Designing a minibinder against a bacterial DUF4304 domain-containing protein

The target is a DUF4304 domain-containing protein from Bacteria.

Target sequence: MTLCSDTSQGEHLTIPRKKAIPDEVREEVERIVSKFNRKMFRNSGIAYSTQYKGKYLYLKRNEHGKPGPICRLTYTGEMDAWEFAIYKYSANGYDPDEWFFPGVNKVDGTIKGAMLAGLEAYPV

Starting binder sequence: SELREILDEGIRLLYKAAEEIQRHPEIRGELAERARAIAERLARRGGFTDELAEEFRAFGRDVSSYSKINAQPVFRLRRRLKRLREAQ

All structures and binding effects here are model predictions, so experiments might show something different.

Trial 1. With the starting design as the baseline, what does A71P do in the binder's fourth helix?

Prediction: Computed binding goes down. A71 rests against the target's D97 and W99 and forms a backbone-to-backbone hydrogen bond with D97. Proline keeps the packing but loses the bond, probably because it has no amide hydrogen to donate. Neighboring binder residues N70 and Q72 also lose their packing against the target, and new contacts from binder R23 and R79 do not appear to compensate.

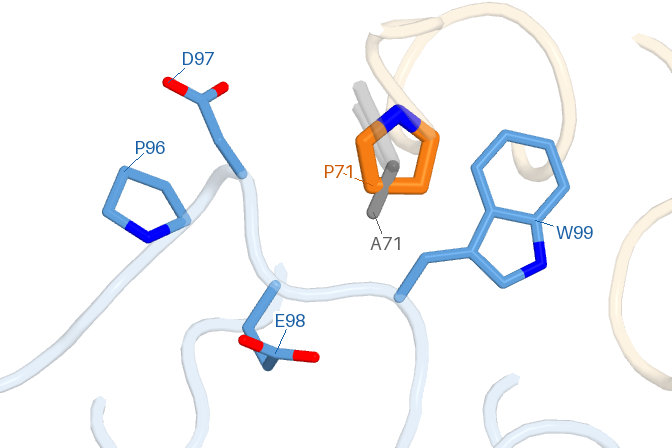
A71P beside target P96, D97, E98 and W99, with the old side chain in gray, the new one in orange and target residues in blue. Here and below, any dashes link polar atoms that lie close in one sampled model; the text follows the consensus of the predictions, so the two can differ.

Trial 2. How does F75M, further along that helix, affect binding?

Prediction: Predicted binding is much weaker. The phenylalanine ring lies against the target's V104 and V107, whereas methionine only grazes these valines and W99. Binder A18 also loses touch with V104. Both side chains are nonpolar, so the broad, rigid shape of the ring seems to matter.

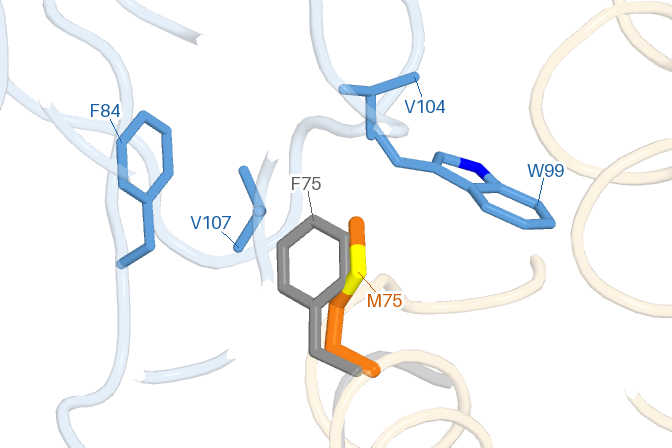
F75M with target F84, W99, V104 and V107.

Trial 3. What is the effect of N70F, in the loop just before the fourth helix?

Prediction: It is predicted to be strongly deleterious. N70 sits against the target's D97, and with phenylalanine there the binder has no reliable placement on the target. A large hydrophobic ring may be a poor neighbor for the aspartate, or the loop may depend on asparagine for its shape.

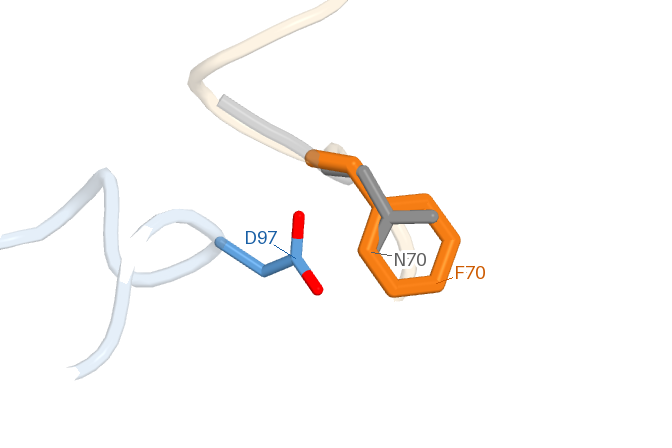
N70F with target D97.

Trial 4. What happens with K82I, toward the end of the fourth helix?

Prediction: The mutation is predicted to be essentially neutral. Neither lysine nor isoleucine makes lasting contact with the target in this design, which probably explains why removing the charge matters so little. The baseline keeps K82.

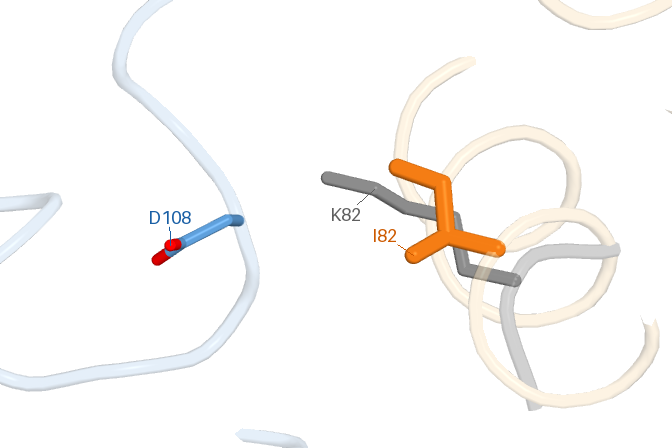
K82I with target D108.

Trial 5. How does the complex respond to Q72F, early in the fourth helix?

Prediction: Q72F is predicted to destabilize it severely. Glutamine hydrogen-bonds to the backbone of the target's F84 and P96 and also leans on P96. The variant yields no dependable bound structure. Phenylalanine's side chain cannot make those bonds, and it may leave polar backbone groups covered but without partners.

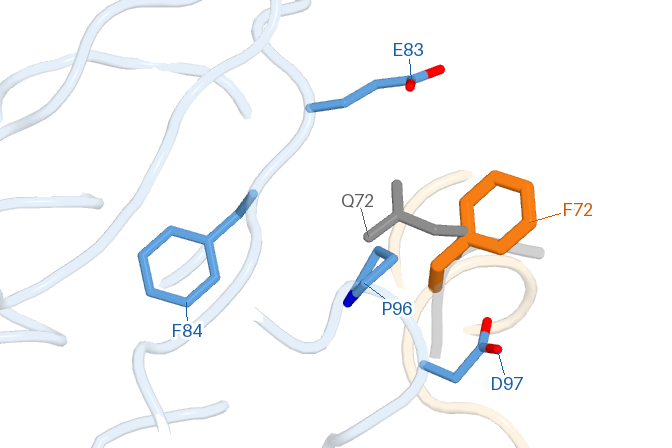
Q72F laid onto the earlier design's pose, with target E83, F84, P96 and D97.

Trial 6. What does Y15H/R78K do, changing the first and fourth helices together?

Prediction: Computed binding goes up, and this variant becomes the baseline. Like the tyrosine, H15 lies against the target's N105 and hydrogen-bonds to it through its own backbone. R78 bonds to N105 and to the backbone of the target's V104 and V107, while K78 bonds to the backbone of N105 and V107 and rests against target D108. Binder K82 gains a salt bridge to D108, and binder A18 loses contact with V104. Closer engagement of D108 may help, but neither mutation is tested alone, so the gain belongs to the pair.

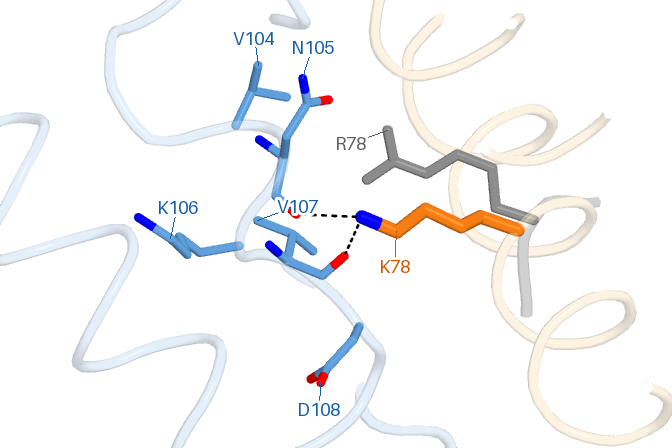
R78K with target V104, N105, K106, V107 and D108.

Trial 7. What follows from A18V/R76K, also in the first and fourth helices?

Prediction: The pair is predicted to weaken binding sharply. In the baseline, A18 sits against the target's W99, while R76 only brushes the target's E83. The variant cannot be placed with confidence. A branched valine could crowd the tryptophan, and lysine has less reach than arginine, but their effects cannot be separated here.

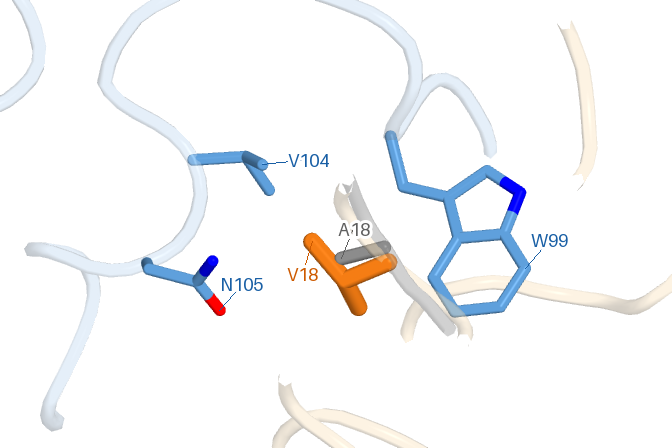
A18V with target W99, V104 and N105.

Trial 8. What does E19L do in the first helix?

Prediction: Computed binding drops steeply. Glutamate hydrogen-bonds to the target's N105, which leucine hardly reaches. A carboxylate can accept a hydrogen bond from asparagine and a hydrocarbon side chain cannot, so the missing polar partner is the likely cause.

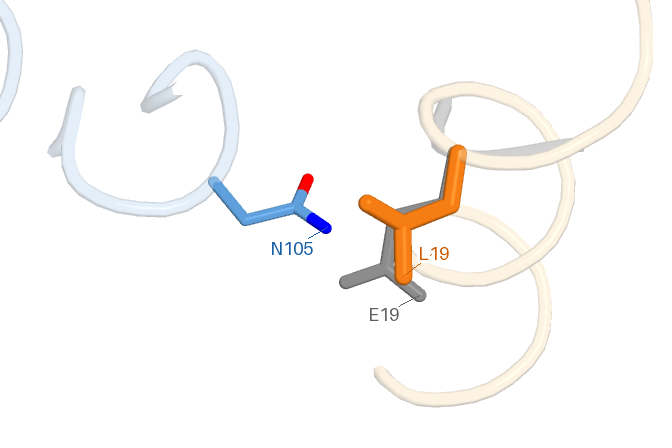
E19L with target N105.

Trial 9. How does R83Q, late in the fourth helix, change binding?

Prediction: Predicted binding is weaker. R83 forms salt bridges with the target's E78 and D80, while the shorter, uncharged glutamine makes only a glancing contact with D80. The bridge from binder K82 to target D108 also disappears, although binder A18 regains contact with target V104. This acidic patch appears to favor a long, positive side chain.

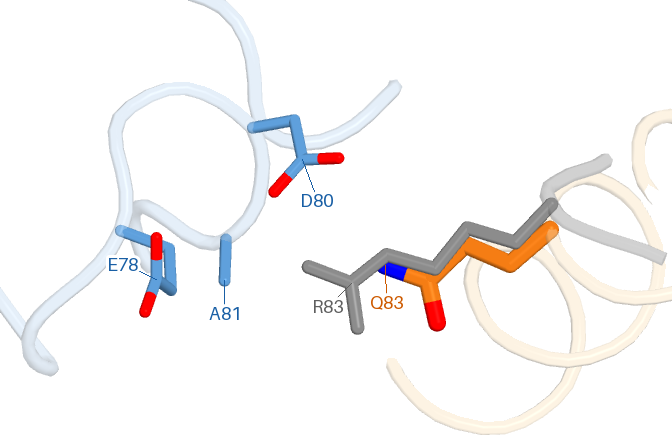
R83Q with target E78, D80 and A81.

Trial 10. What is the effect of A17L/E19M, both in the first helix?

Prediction: The combination is predicted to be highly deleterious. Leucine keeps alanine's contact with the target's W99, but F59, in the binder's third helix, loses its own, perhaps displaced by the added bulk. Methionine gives up E19's hydrogen bond and scarcely meets the target's N105. That resembles E19L, though either mutation could contribute here.

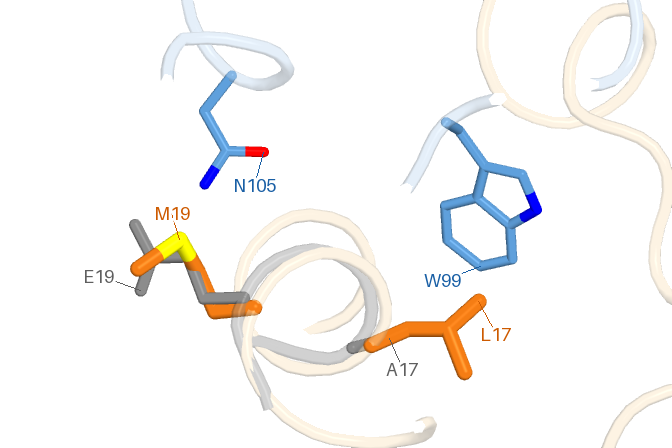
A17L/E19M with target W99 and N105.

Trial 11. What happens with F75R in the fourth helix?

Prediction: Predicted binding is far weaker. In this baseline F75 nestles among the target's F84, W99, V104 and V107, and with arginine no trustworthy bound arrangement emerges. Burying a charge among these nonpolar side chains is probably costly, as is losing the ring that fits them.

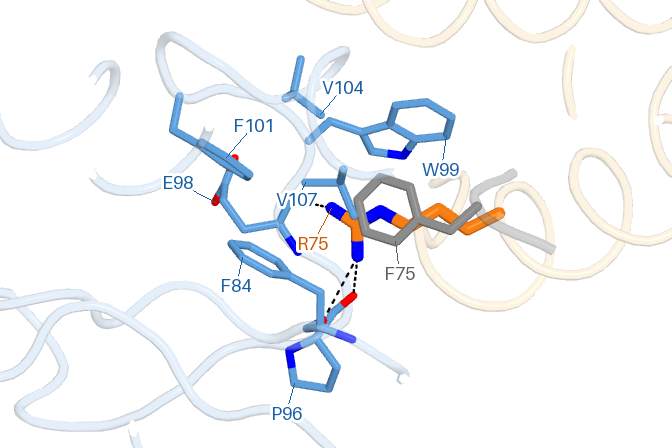
F75R with target F84, P96, E98, W99, F101, V104 and V107.

Trial 12. What does K82I do in the fourth helix when H15 and K78 are present?

Prediction: It is predicted to strengthen binding, and the baseline becomes Y15H/R78K/K82I. Here K82 both touches the target's D108 and forms a salt bridge with it. Isoleucine keeps only the packing, so the contacts do not explain the gain. The same mutation has essentially no predicted effect in trial 4, where position 82 lacks a stable contact, which suggests that its value depends on the surrounding design.

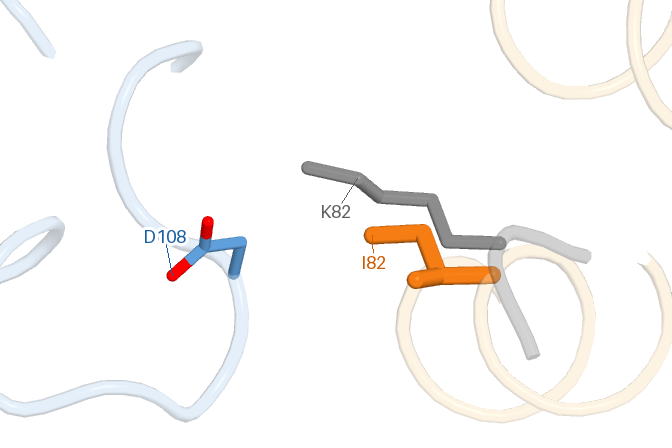
K82I with target D108.

Trial 13. How does N70F/F75M, spanning the loop and the fourth helix, affect the complex?

Prediction: It is predicted to destabilize the complex greatly. N70 lies against the target's D97 and F75 against its hydrophobic cluster, and with both replaced the binder's position becomes uncertain. Each mutation alone is predicted to be harmful in the starting design, and combining them on this baseline brings no rescue.

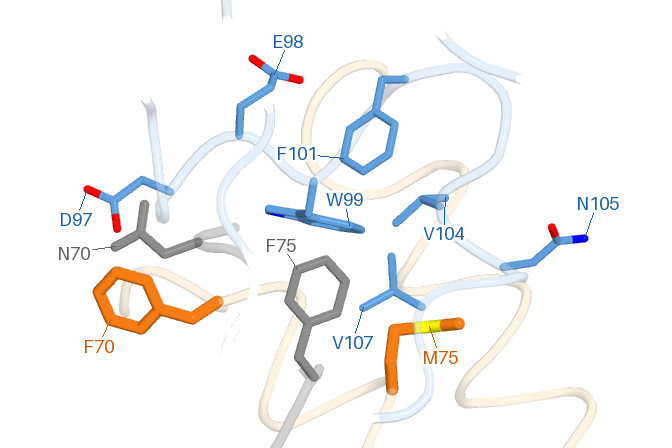
N70F/F75M with target D97, E98, W99, F101, V104, N105 and V107.

Trial 14. What does F75M do by itself in this baseline's fourth helix?

Prediction: Computed binding falls, though by less than in trial 2. Methionine keeps contact with the target's F84 and V107 and reaches F101, but gives up W99 and V104. Binder K78 also stops packing against target D108. The flexible chain seems to find a partial fit without covering the surface that the ring does.

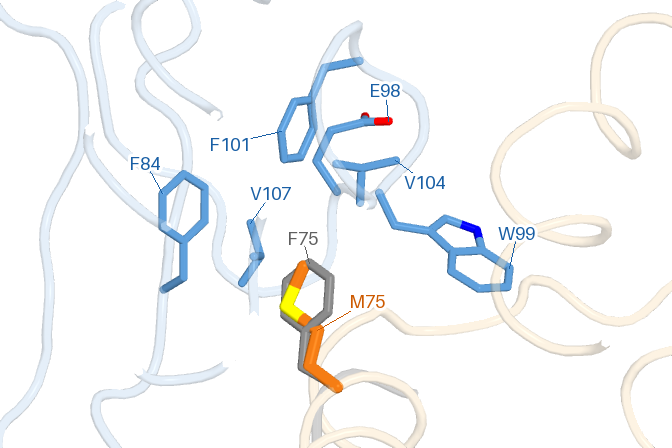
F75M with target F84, E98, W99, F101, V104 and V107.

Trial 15. What follows from V74A/F75R, at adjacent positions in the fourth helix?

Prediction: These mutations are predicted to weaken binding greatly. V74 and F75 both press on the target's W99, with F75 also meeting F84, V104 and V107. The variant has no credible bound structure. Alanine offers the tryptophan less surface, but F75R alone has a similar outcome in trial 11, so the cost of V74A remains unknown.

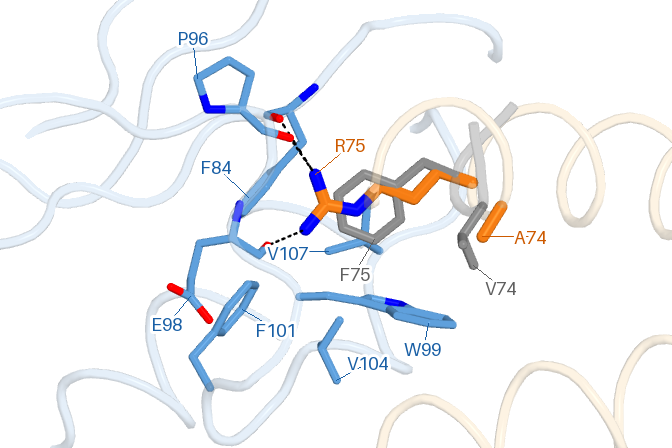
V74A/F75R with target F84, P96, E98, W99, F101, V104 and V107.

Trial 16. What is the effect of H15G/F75Y, in the first and fourth helices?

Prediction: Computed binding goes down sharply. Glycine keeps the backbone hydrogen bond to the target's N105 but loses histidine's packing there. Tyrosine retains the target's F84, V104 and V107 and bonds to the backbone of E98, but loses W99. Binder K78 and R79 stop packing against target D108, and R79 also leaves G109, while binder A18 and E19 gain packing on target V104 and N105, respectively. Glycine may loosen the helix, or the added hydroxyl may shift the ring, and this trial cannot tell which matters.

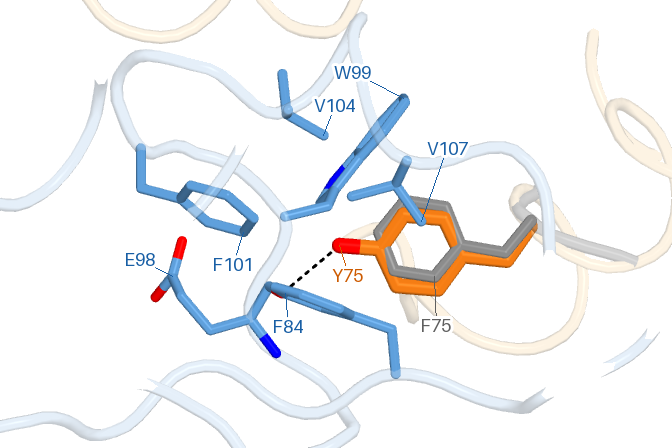
F75Y with target F84, E98, W99, F101, V104 and V107.

Trial 17. How does Q72Y/R83F, near opposite ends of the fourth helix, change binding?

Prediction: Predicted binding is much weaker, and the way the variant sits on the target is unresolved. Aromatic rings replace both Q72, which bonds to the backbone of the target's F84 and P96, and R83, which pairs with the target's E78 and D80. Trials 5 and 9 suggest that both polar side chains matter, so either replacement could contribute.

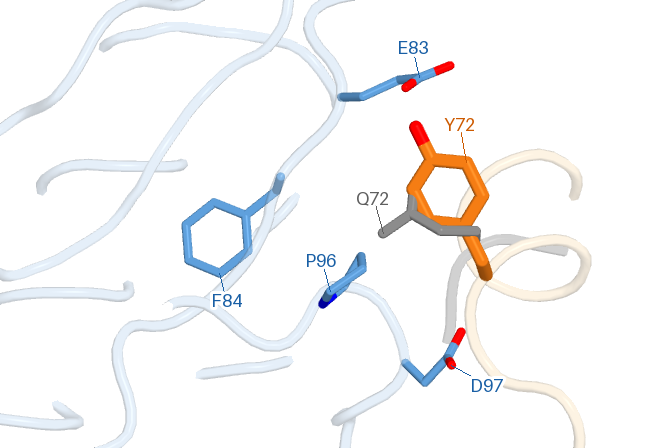
Q72Y laid onto the earlier design's pose, with target E83, F84, P96 and D97.

Trial 18. What does the loop mutation N70F do by itself on this baseline?

Prediction: It is predicted to be strongly deleterious. As in trial 3, replacing the asparagine beside the target's D97 leaves no convincing bound arrangement. The same result in both backgrounds suggests a local problem with phenylalanine at this position.

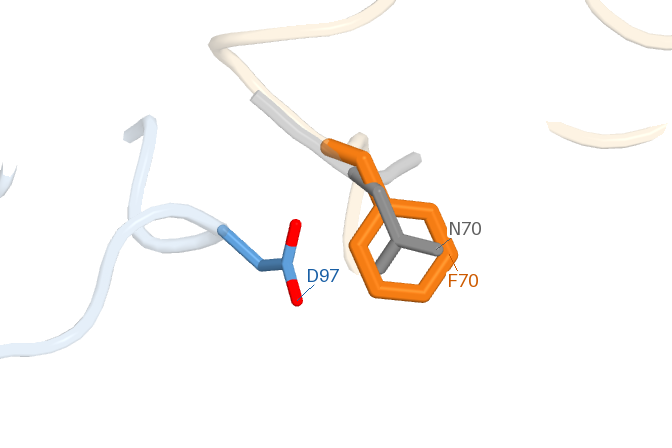
N70F with target D97.

The best design overall is Y15H/R78K/K82I, carrying the mutations from trials 6 and 12. Its interface is modelled with confidence, and its predicted binding is far stronger than that of the starting design.

Final binder sequence: SELREILDEGIRLLHKAAEEIQRHPEIRGELAERARAIAERLARRGGFTDELAEEFRAFGRDVSSYSKINAQPVFRLKRRLIRLREAQ

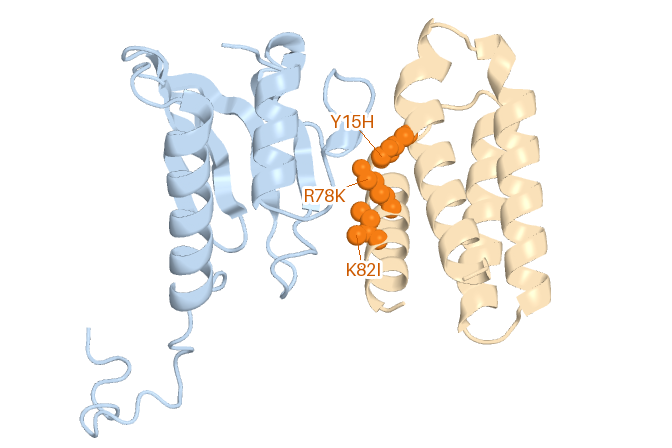
The whole final complex, with the target in pale blue, the binder in pale orange and the side chains that differ from the start as orange spheres.

For this target, the predictions favor a closely fitted hydrophobic center. Binder position 75 does best with phenylalanine against the target's F84, W99, V104 and V107, where methionine and arginine both lower computed binding. Binder A17, A18, F59, I69, A71 and V74 also meet target W99, while binder I21 and Q22 rest on target F100. Keeping positions 17 and 18 small seems prudent, although larger residues there are tested only alongside other mutations.

Around that center, the predictions favor specific polar partners. The binder's position 71 needs a backbone amide free to bond with target D97, and N70 suits the same aspartate. Binder Q72 bonds to the backbone of target F84 and P96, binder E19 bonds to target N105, and binder R83 supplies positive charge to target E78 and D80. Near the target's N105 to D108 stretch, the favored binder combination is H15 with K78, plus isoleucine at position 82.

The predictions argue against proline at binder position 71, bulky aromatic rings at 70 or 72, nonpolar replacements at 19, a charge at 75 and removal of the charge at 83.